# Redesigning a nanobody against an integron gene cassette protein

The target is an integron gene cassette protein from Alphaproteobacteria.

Target sequence: MADYYTHFSCLLDVGAPEIAARAVDLYLHLQDEDQESAEPQWHGFDVSRINEPGRSLLWIHSEDSGDVENVVAFVLRCAEEFDLTGLWGFTYSHSCSRPRIDAFGGGAQVLDLGARKSIGWMDAAHWLQAALQGIDPDE

Starting nanobody, numbered sequentially rather than by an antibody scheme: QVQLVESGGALVQPGGSLRLSCAASGFTHPKYRVRWYRQAPGKEREWVAGMFVRLGKTSYEDSVKGRFTISRDDARNTVYLQMNSLKPEDTAVYYCNVISQYSYWGQGTQVTVSS

Backbone model:
């Protein structure tokens, strides 16, 4: 039986160290709510601060495997809660414990934090499909 | 200055039991998640069990479910992994991970299951 993975490791700058502390508290609170939920959402990623005093960075990463959509949801929740602005994004990979056909790839997400929404994405499989069909995947 | 120290690893016969401890010092945050991982020689580190300390919810990897139990002693600021019905496949270095504002790791404790 093959294991499938989504991996990522990225940083989100929340602007101030006290906001970073509050953001981790929010993450832990959301995970507590998930423990009582029939439809948990706040899983598939870890959040902690960079272990350097005075930093405003959150380290967001997959553990064994990750969930890209849940990271997007969390970052957008932070943008709303802490009035974050600007563009932010991250990359991710897909892989498998065995050389399964079509199990390898990855992509990226771009968010407009001020608008509280995802504004762009790319995916290696979609890029390749377009190229093989004669469609320009980069334009 | 957070430090995590695992202890309780030993050589034990198949079918035996061990209780691992993860003692935390310098850590006072009331909300955190504790996880146990293990790493056998030549293999990647793998998750074994986890606990959300405030609510006490626990979860386990399928191969240890029913045999391993994670628990906590609030007075001692210590988390335990009770390991029963041990198998040779459980041989590994066991690591404690605590996640709160930061992610902390201990240095590990060796568990060896052989006859």

Every structure and binding effect described here is a computed prediction, not a measurement.

## Step 1: Arg33 to Lys, Ser100 to Ala

Predicted binding is stronger with these two nanobody replacements, and the variant becomes the incumbent, the design that further steps build on. In CDR1, Arg33 only grazes the target's Gln31, whereas Lys33 hydrogen-bonds to target Tyr27 and Gln31 and forms a salt bridge with Asp46. In CDR3, Ala100 remains a light contact, and in CDR2, Phe52 gains packing against target Asp32. The compact ammonium group of lysine probably suits this polar site, though alanine may contribute.

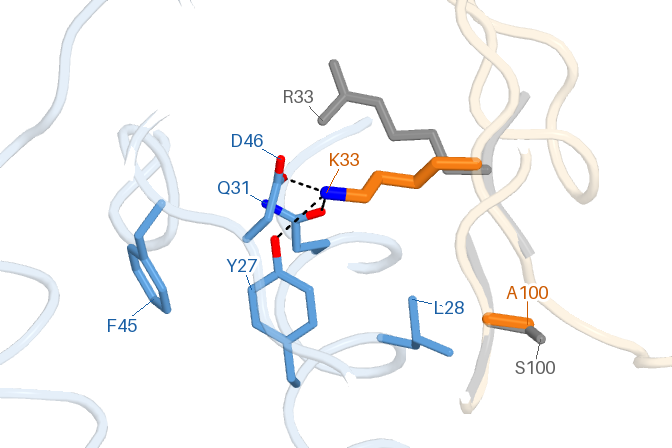
Arg33 to Lys and Ser100 to Ala, with old side chains gray, new ones orange, and target residues including Tyr27, Gln31 and Asp46 blue. Only one of the repeated predictions is pictured each time, with dashes for its possible hydrogen bonds; some don't hold up in repeat predictions, and the text doesn't count them.

## Step 2: Arg54 to Met, Leu55 to Trp, Ile99 to Pro

This variant is predicted to bind far worse, with no reliable placement on the target. In CDR2, methionine cannot keep Arg54's salt bridge to target Asp32, and tryptophan adds bulk where Leu55 meets target Gln35 and Glu36. Ile99 makes little contact, but proline could distort the CDR3 backbone.

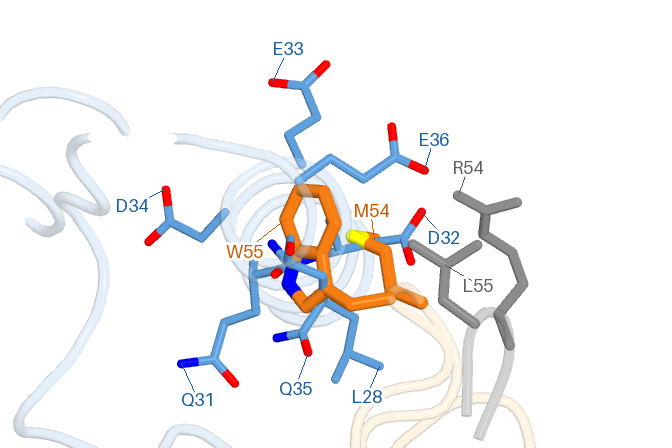
Leu55 to Trp and Arg54 to Met, overlaid on the incumbent's pose beside target Asp32, Gln35 and Glu36.

## Step 3: Phe52 to Tyr, Gln101 to Glu

The predicted effect is strongly negative, and no convincing complex emerges. The incumbent's Gln101, in CDR3, hydrogen-bonds to target Asp25 and the backbones of Ala21 and Arg49. Glutamate loses the side-chain donor and would put a negative charge beside Asp25. Tyrosine's hydroxyl might also crowd the target helix beneath Phe52.

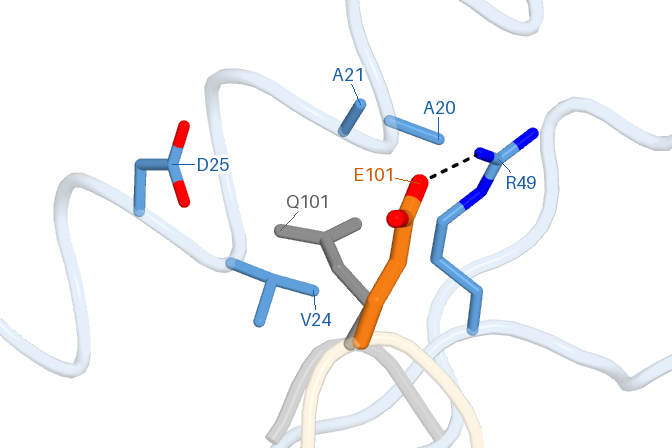
Gln101 to Glu, with target Ala21, Val24, Asp25 and Arg49.

## Step 4: Arg54 to Tyr, Gln101 to Trp

These replacements are predicted to impair binding severely, leaving the docking uncertain. Tyrosine removes the charge that pairs with target Asp32. Tryptophan is probably too large for Gln101's niche among target Ala21, Val24 and Arg49, and cannot reproduce the amide's hydrogen bonding.

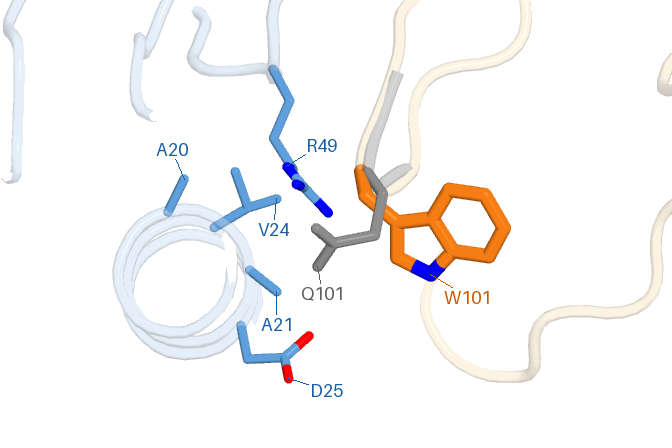
Gln101 to Trp, overlaid on the incumbent's pose near target Ala21, Asp25 and Arg49.

## Step 5: Leu55 to Pro, Tyr102 to His

Predicted binding is weaker, so the incumbent stays. Pro55 gives up leucine's packing against target Gln35 and Glu36, and the nanobody's Phe52 loses contact with target Asp32. In CDR3, Tyr102 covers target Arg49, Ile50 and Asn51; the smaller histidine gains a hydrogen bond to the Arg49 backbone but no longer reaches Ile50. The lost packing apparently outweighs that bond.

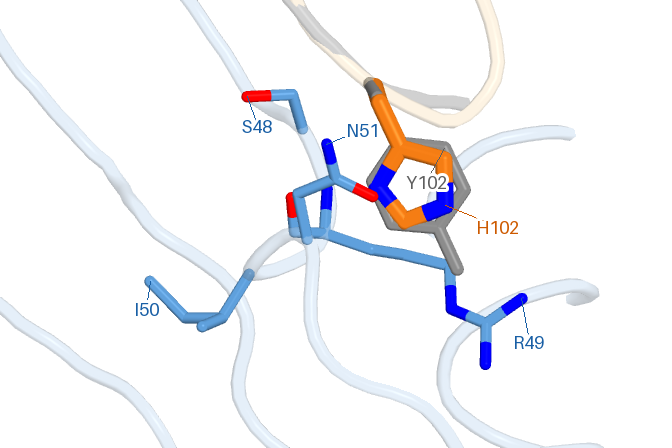
Tyr102 to His, beside target Arg49, Ile50 and Asn51.

## Step 6: Phe52 to Leu, Lys57 to Thr

This CDR2 variant is predicted to bind worse. Phe52 spans Leu28, Gln31, Asp32 and Gln35 on the target helix, while leucine reaches only Gln35. Thr57 still touches target Gln35 but lacks lysine's hydrogen bond to its backbone. Both new side chains seem too short for their jobs.

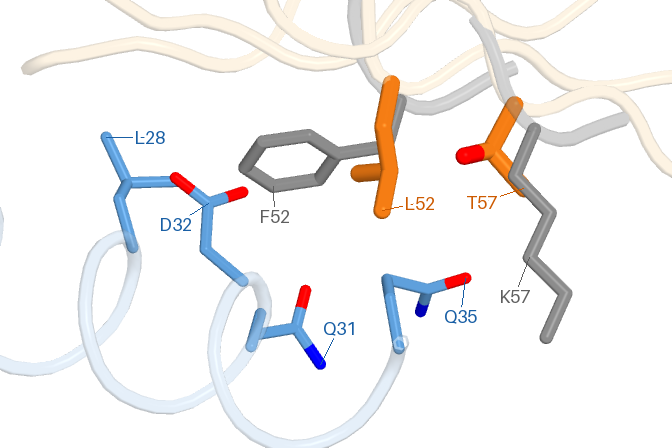
Phe52 to Leu and Lys57 to Thr, with target Leu28, Gln31, Asp32 and Gln35.

## Step 7: Arg35 to His, Ser103 to Met

Here the predicted effect is negative. Arg35, in CDR1, forms a salt bridge with target Asp46 and lies against Glu63; histidine offers only a hydrogen bond to Asp46. Met103 in CDR3 gains packing on target Trp59, and Lys33 pairs with target Glu63, but the nanobody's Glu61 and Asp62 approach the like-charged target Asp3. Poorer charge matching is a plausible cause.

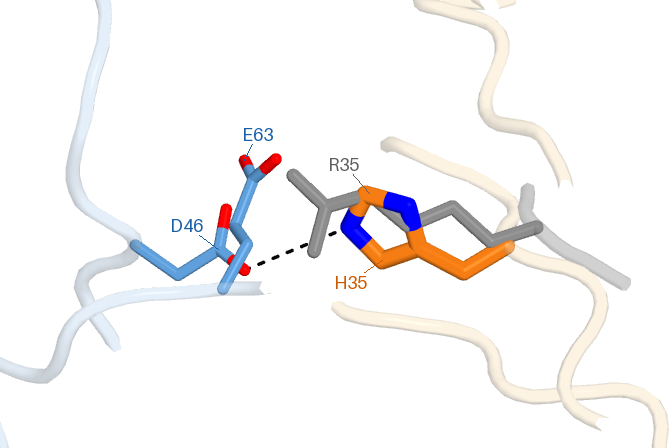
Arg35 to His, facing target Asp46 and Glu63.

## Step 8: Arg35 to Thr, Ala100 to Met

Predicted binding is much weaker, and the nanobody finds no dependable orientation. Threonine cannot supply the salt bridge to target Asp46. Ala100 just brushes target Val24, Leu28, Val47 and Ser48, so methionine may overfill the space between helix and strand.

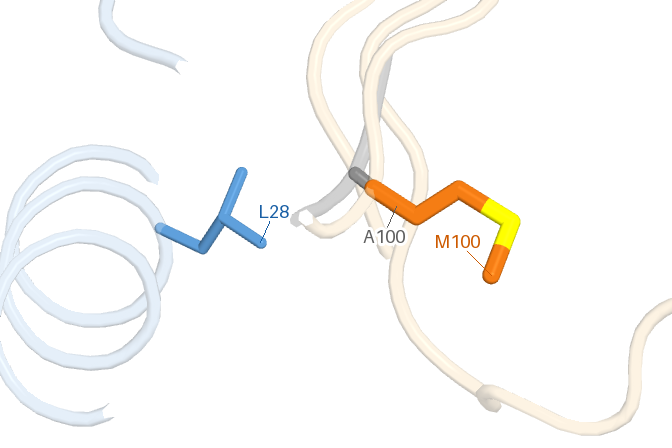
Ala100 to Met, next to target Leu28.

## Step 9: Lys31 to Tyr, Leu55 to Ser

The pair is predicted to impair binding greatly, leaving no trustworthy complex to inspect. The incumbent's Lys31, in CDR1, hydrogen-bonds to target His29 and makes a salt bridge with Asp32, which neutral tyrosine cannot do. Serine also removes leucine's hydrophobic surface beside target Gln35 and Glu36, so this step cannot separate their effects.

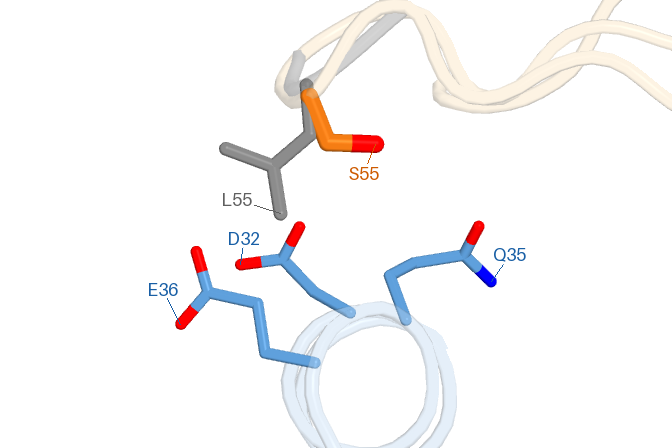
Leu55 to Ser, overlaid on the incumbent's pose near target Asp32, Gln35 and Glu36.

## Step 10: Lys31 to Tyr, Lys33 to Asn, Lys57 to Arg

This design is predicted to bind far worse and cannot be placed with confidence. It removes the charges that pair Lys31 with target Asp32 and Lys33 with target Asp46. Those losses look more damaging than arginine at 57, which preserves a long, positive side chain.

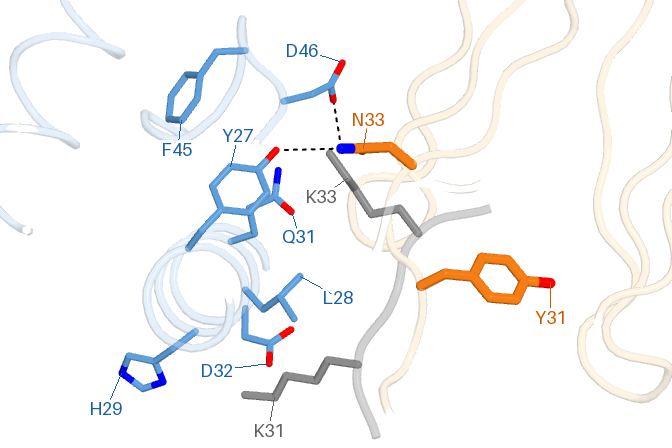
Lys33 to Asn and Lys31 to Tyr, with target Tyr27, His29, Gln31, Asp32 and Asp46.

## Step 11: Phe52 to Leu, Tyr102 to Phe

Predicted binding is weaker than the incumbent's. Phe102 retains tyrosine's packing along target Arg49, Ile50 and Asn51, while Leu52 again holds only target Gln35. Together with step 6, this points toward the ring at 52, although the missing hydroxyl at 102 could matter too.

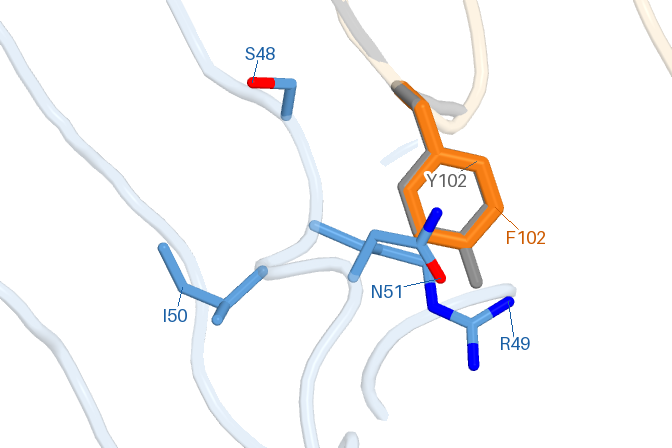
Tyr102 to Phe, alongside target Arg49, Ile50 and Asn51.

## Step 12: Arg35 to Gly, Ile99 to Leu

These replacements have a negative predicted effect. Leu99 rests against target Asp46 more closely than isoleucine does, but glycine abandons Arg35's salt bridge to that residue. The nanobody's Lys33 picks up target Glu63 while losing its hydrogen bonds to Tyr27 and Gln31. As in step 7, the lysine seems to compensate incompletely for the missing arginine.

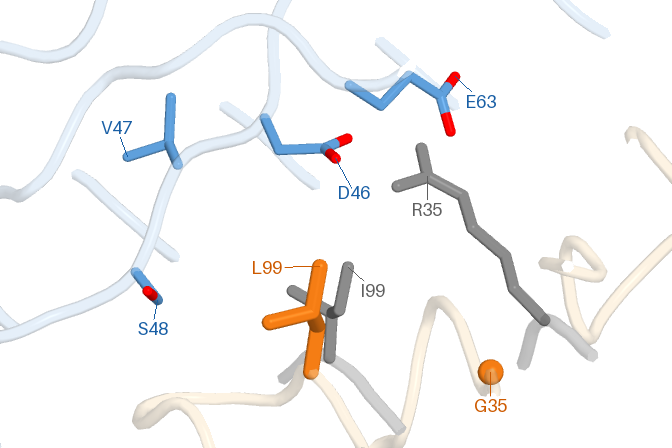
Ile99 to Leu and Arg35 to Gly, with target Asp46, Val47, Ser48 and Glu63.

## Step 13: Gln101 to Thr, His29 to Lys, Phe52 to Asp

Predicted binding is far weaker, with no well-defined complex. Threonine is probably too short for Gln101's side-chain hydrogen bonds, and aspartate trades Phe52's ring for a negative charge near target Asp32. The nanobody's His29, in CDR1, only skims target Asp25 and Leu28, making it the less likely culprit.

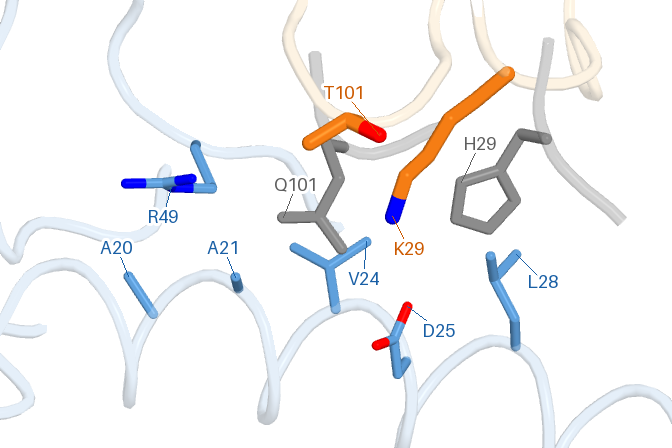
Gln101 to Thr and His29 to Lys, with target Ala21, Asp25, Leu28 and Arg49.

## Step 14: Lys57 to Arg, Ser103 to Asn

Together these are predicted to improve binding, and both join the step 1 replacements in a new incumbent. Arg57 keeps lysine's packing and backbone hydrogen bond at target Gln35. Asn103 lies against target Trp59, which serine hardly reaches, and the nanobody's Ile99 settles onto target Asp46. A closer fit of CDR3 to the target's strands may explain the gain, but neither replacement is isolated.

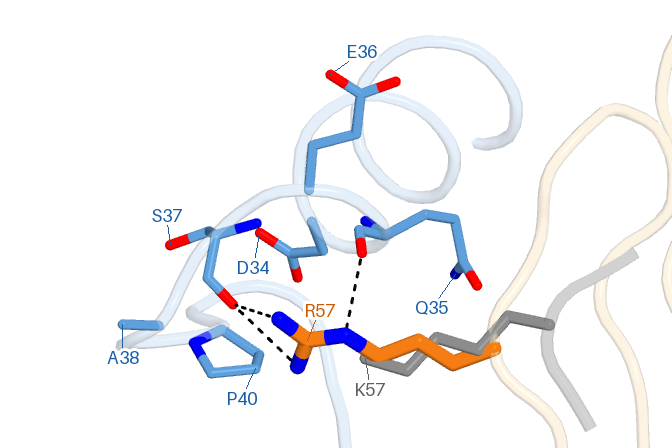
Lys57 to Arg, near target Asp34, Gln35 and Glu36.

## Step 15: Val53 to Ile, Arg54 to Pro, Leu55 to Ser

With this altered CDR2, the nanobody is predicted to bind better and becomes the incumbent. Position 53 makes no lasting contact before or after. Pro54 surrenders arginine's salt bridges to target Asp32 and Glu36, while Ser55 packs against target Gln35, replacing a leucine that by now only grazes Glu36. Elsewhere, Lys33 gains packing on target Tyr27 and Gln31, and Phe52 loses target Leu28. These contacts do not readily explain the gain; proline may stabilize a useful loop shape.

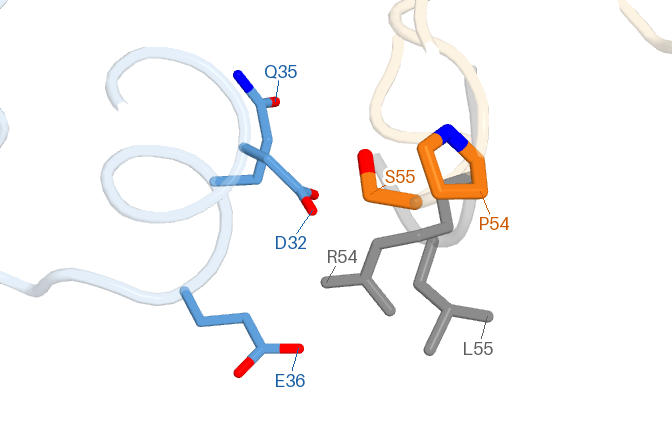
Leu55 to Ser and Arg54 to Pro, with target Asp32, Gln35 and Glu36.

## Step 16: His29 to Ser, Lys31 to Arg

Predicted binding is essentially unchanged, and the incumbent is retained. Neither histidine nor serine at nanobody position 29 holds a steady contact. Arg31 reproduces lysine's packing against target Leu28 and Asp32 and its salt bridge to Asp32, suggesting that either long cation serves.

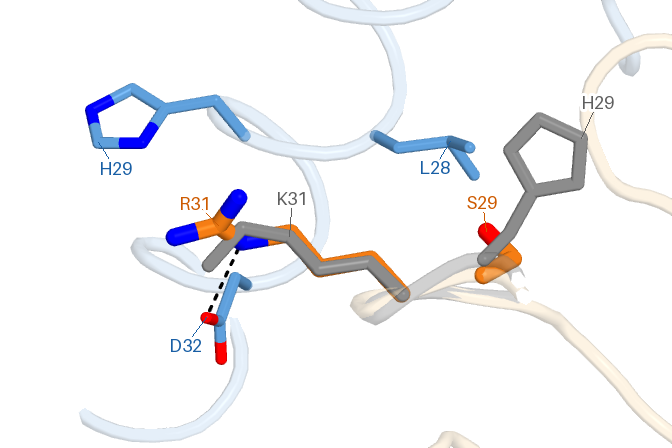
Lys31 to Arg and His29 to Ser, opposite the target's Leu28, His29 and Asp32.

## Step 17: Ala100 to Ser, Gln101 to Asn, Tyr102 to Asp

The predicted effect of this CDR3 change is sharply negative, and the binding geometry is unresolved. Ser100 restores the starting residue. Asparagine keeps Gln101's amide but is one carbon shorter, perhaps falling short of target Ala21 and Asp25. Aspartate removes the ring covering target Arg49, Ile50 and Asn51.

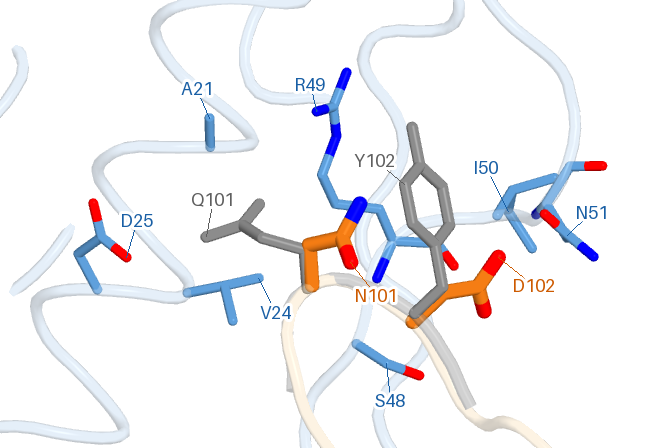
Gln101 to Asn and Tyr102 to Asp, overlaid on the incumbent's pose near target Ala21, Asp25, Arg49 and Asn51.

## The final design

The best design is the incumbent from step 15, predicted to bind far better than the start through a confidently modelled interface. It carries Arg33 to Lys, Val53 to Ile, Arg54 to Pro, Leu55 to Ser, Lys57 to Arg, Ser100 to Ala and Ser103 to Asn.

Final sequence: QVQLVESGGALVQPGGSLRLSCAASGFTHPKYKVRWYRQAPGKEREWVAGMFIPSGRTSYEDSVKGRFTISRDDARNTVYLQMNSLKPEDTAVYYCNVIAQYNYWGQGTQVTVSS

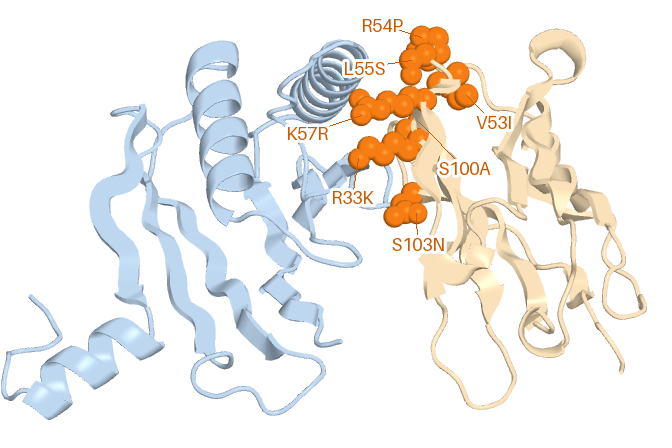
The final complex, with the target pale blue, the nanobody pale orange and side chains that differ from the start as orange spheres.

## What this target wants from a binder

Because the replacements come in groups, preferences at single positions are inferences. The predictions favor a positively charged CDR1 facing the target's acids: lysine or arginine at 31 for target Asp32, and Lys33 with Arg35 for target Asp46. In CDR2 they favor Phe52 against the target helix and a long cation at 57 reaching the backbone of target Gln35. The salt bridges from position 54 appear dispensable when Ile53, Pro54 and Ser55 come together.

In CDR3, the predictions favor a small residue at 100, Gln101 linking target Ala21, Asp25 and Arg49, Tyr102 along target Arg49 to Asn51, and Asn103 against target Trp59. They argue against neutralizing the CDR1 cations, placing acids near target Asp25 or Asp32, shrinking the rings at 52 or 102, putting proline at 99 or bulk at 100, and replacing Gln101: every variant tried without that glutamine is predicted to bind far worse.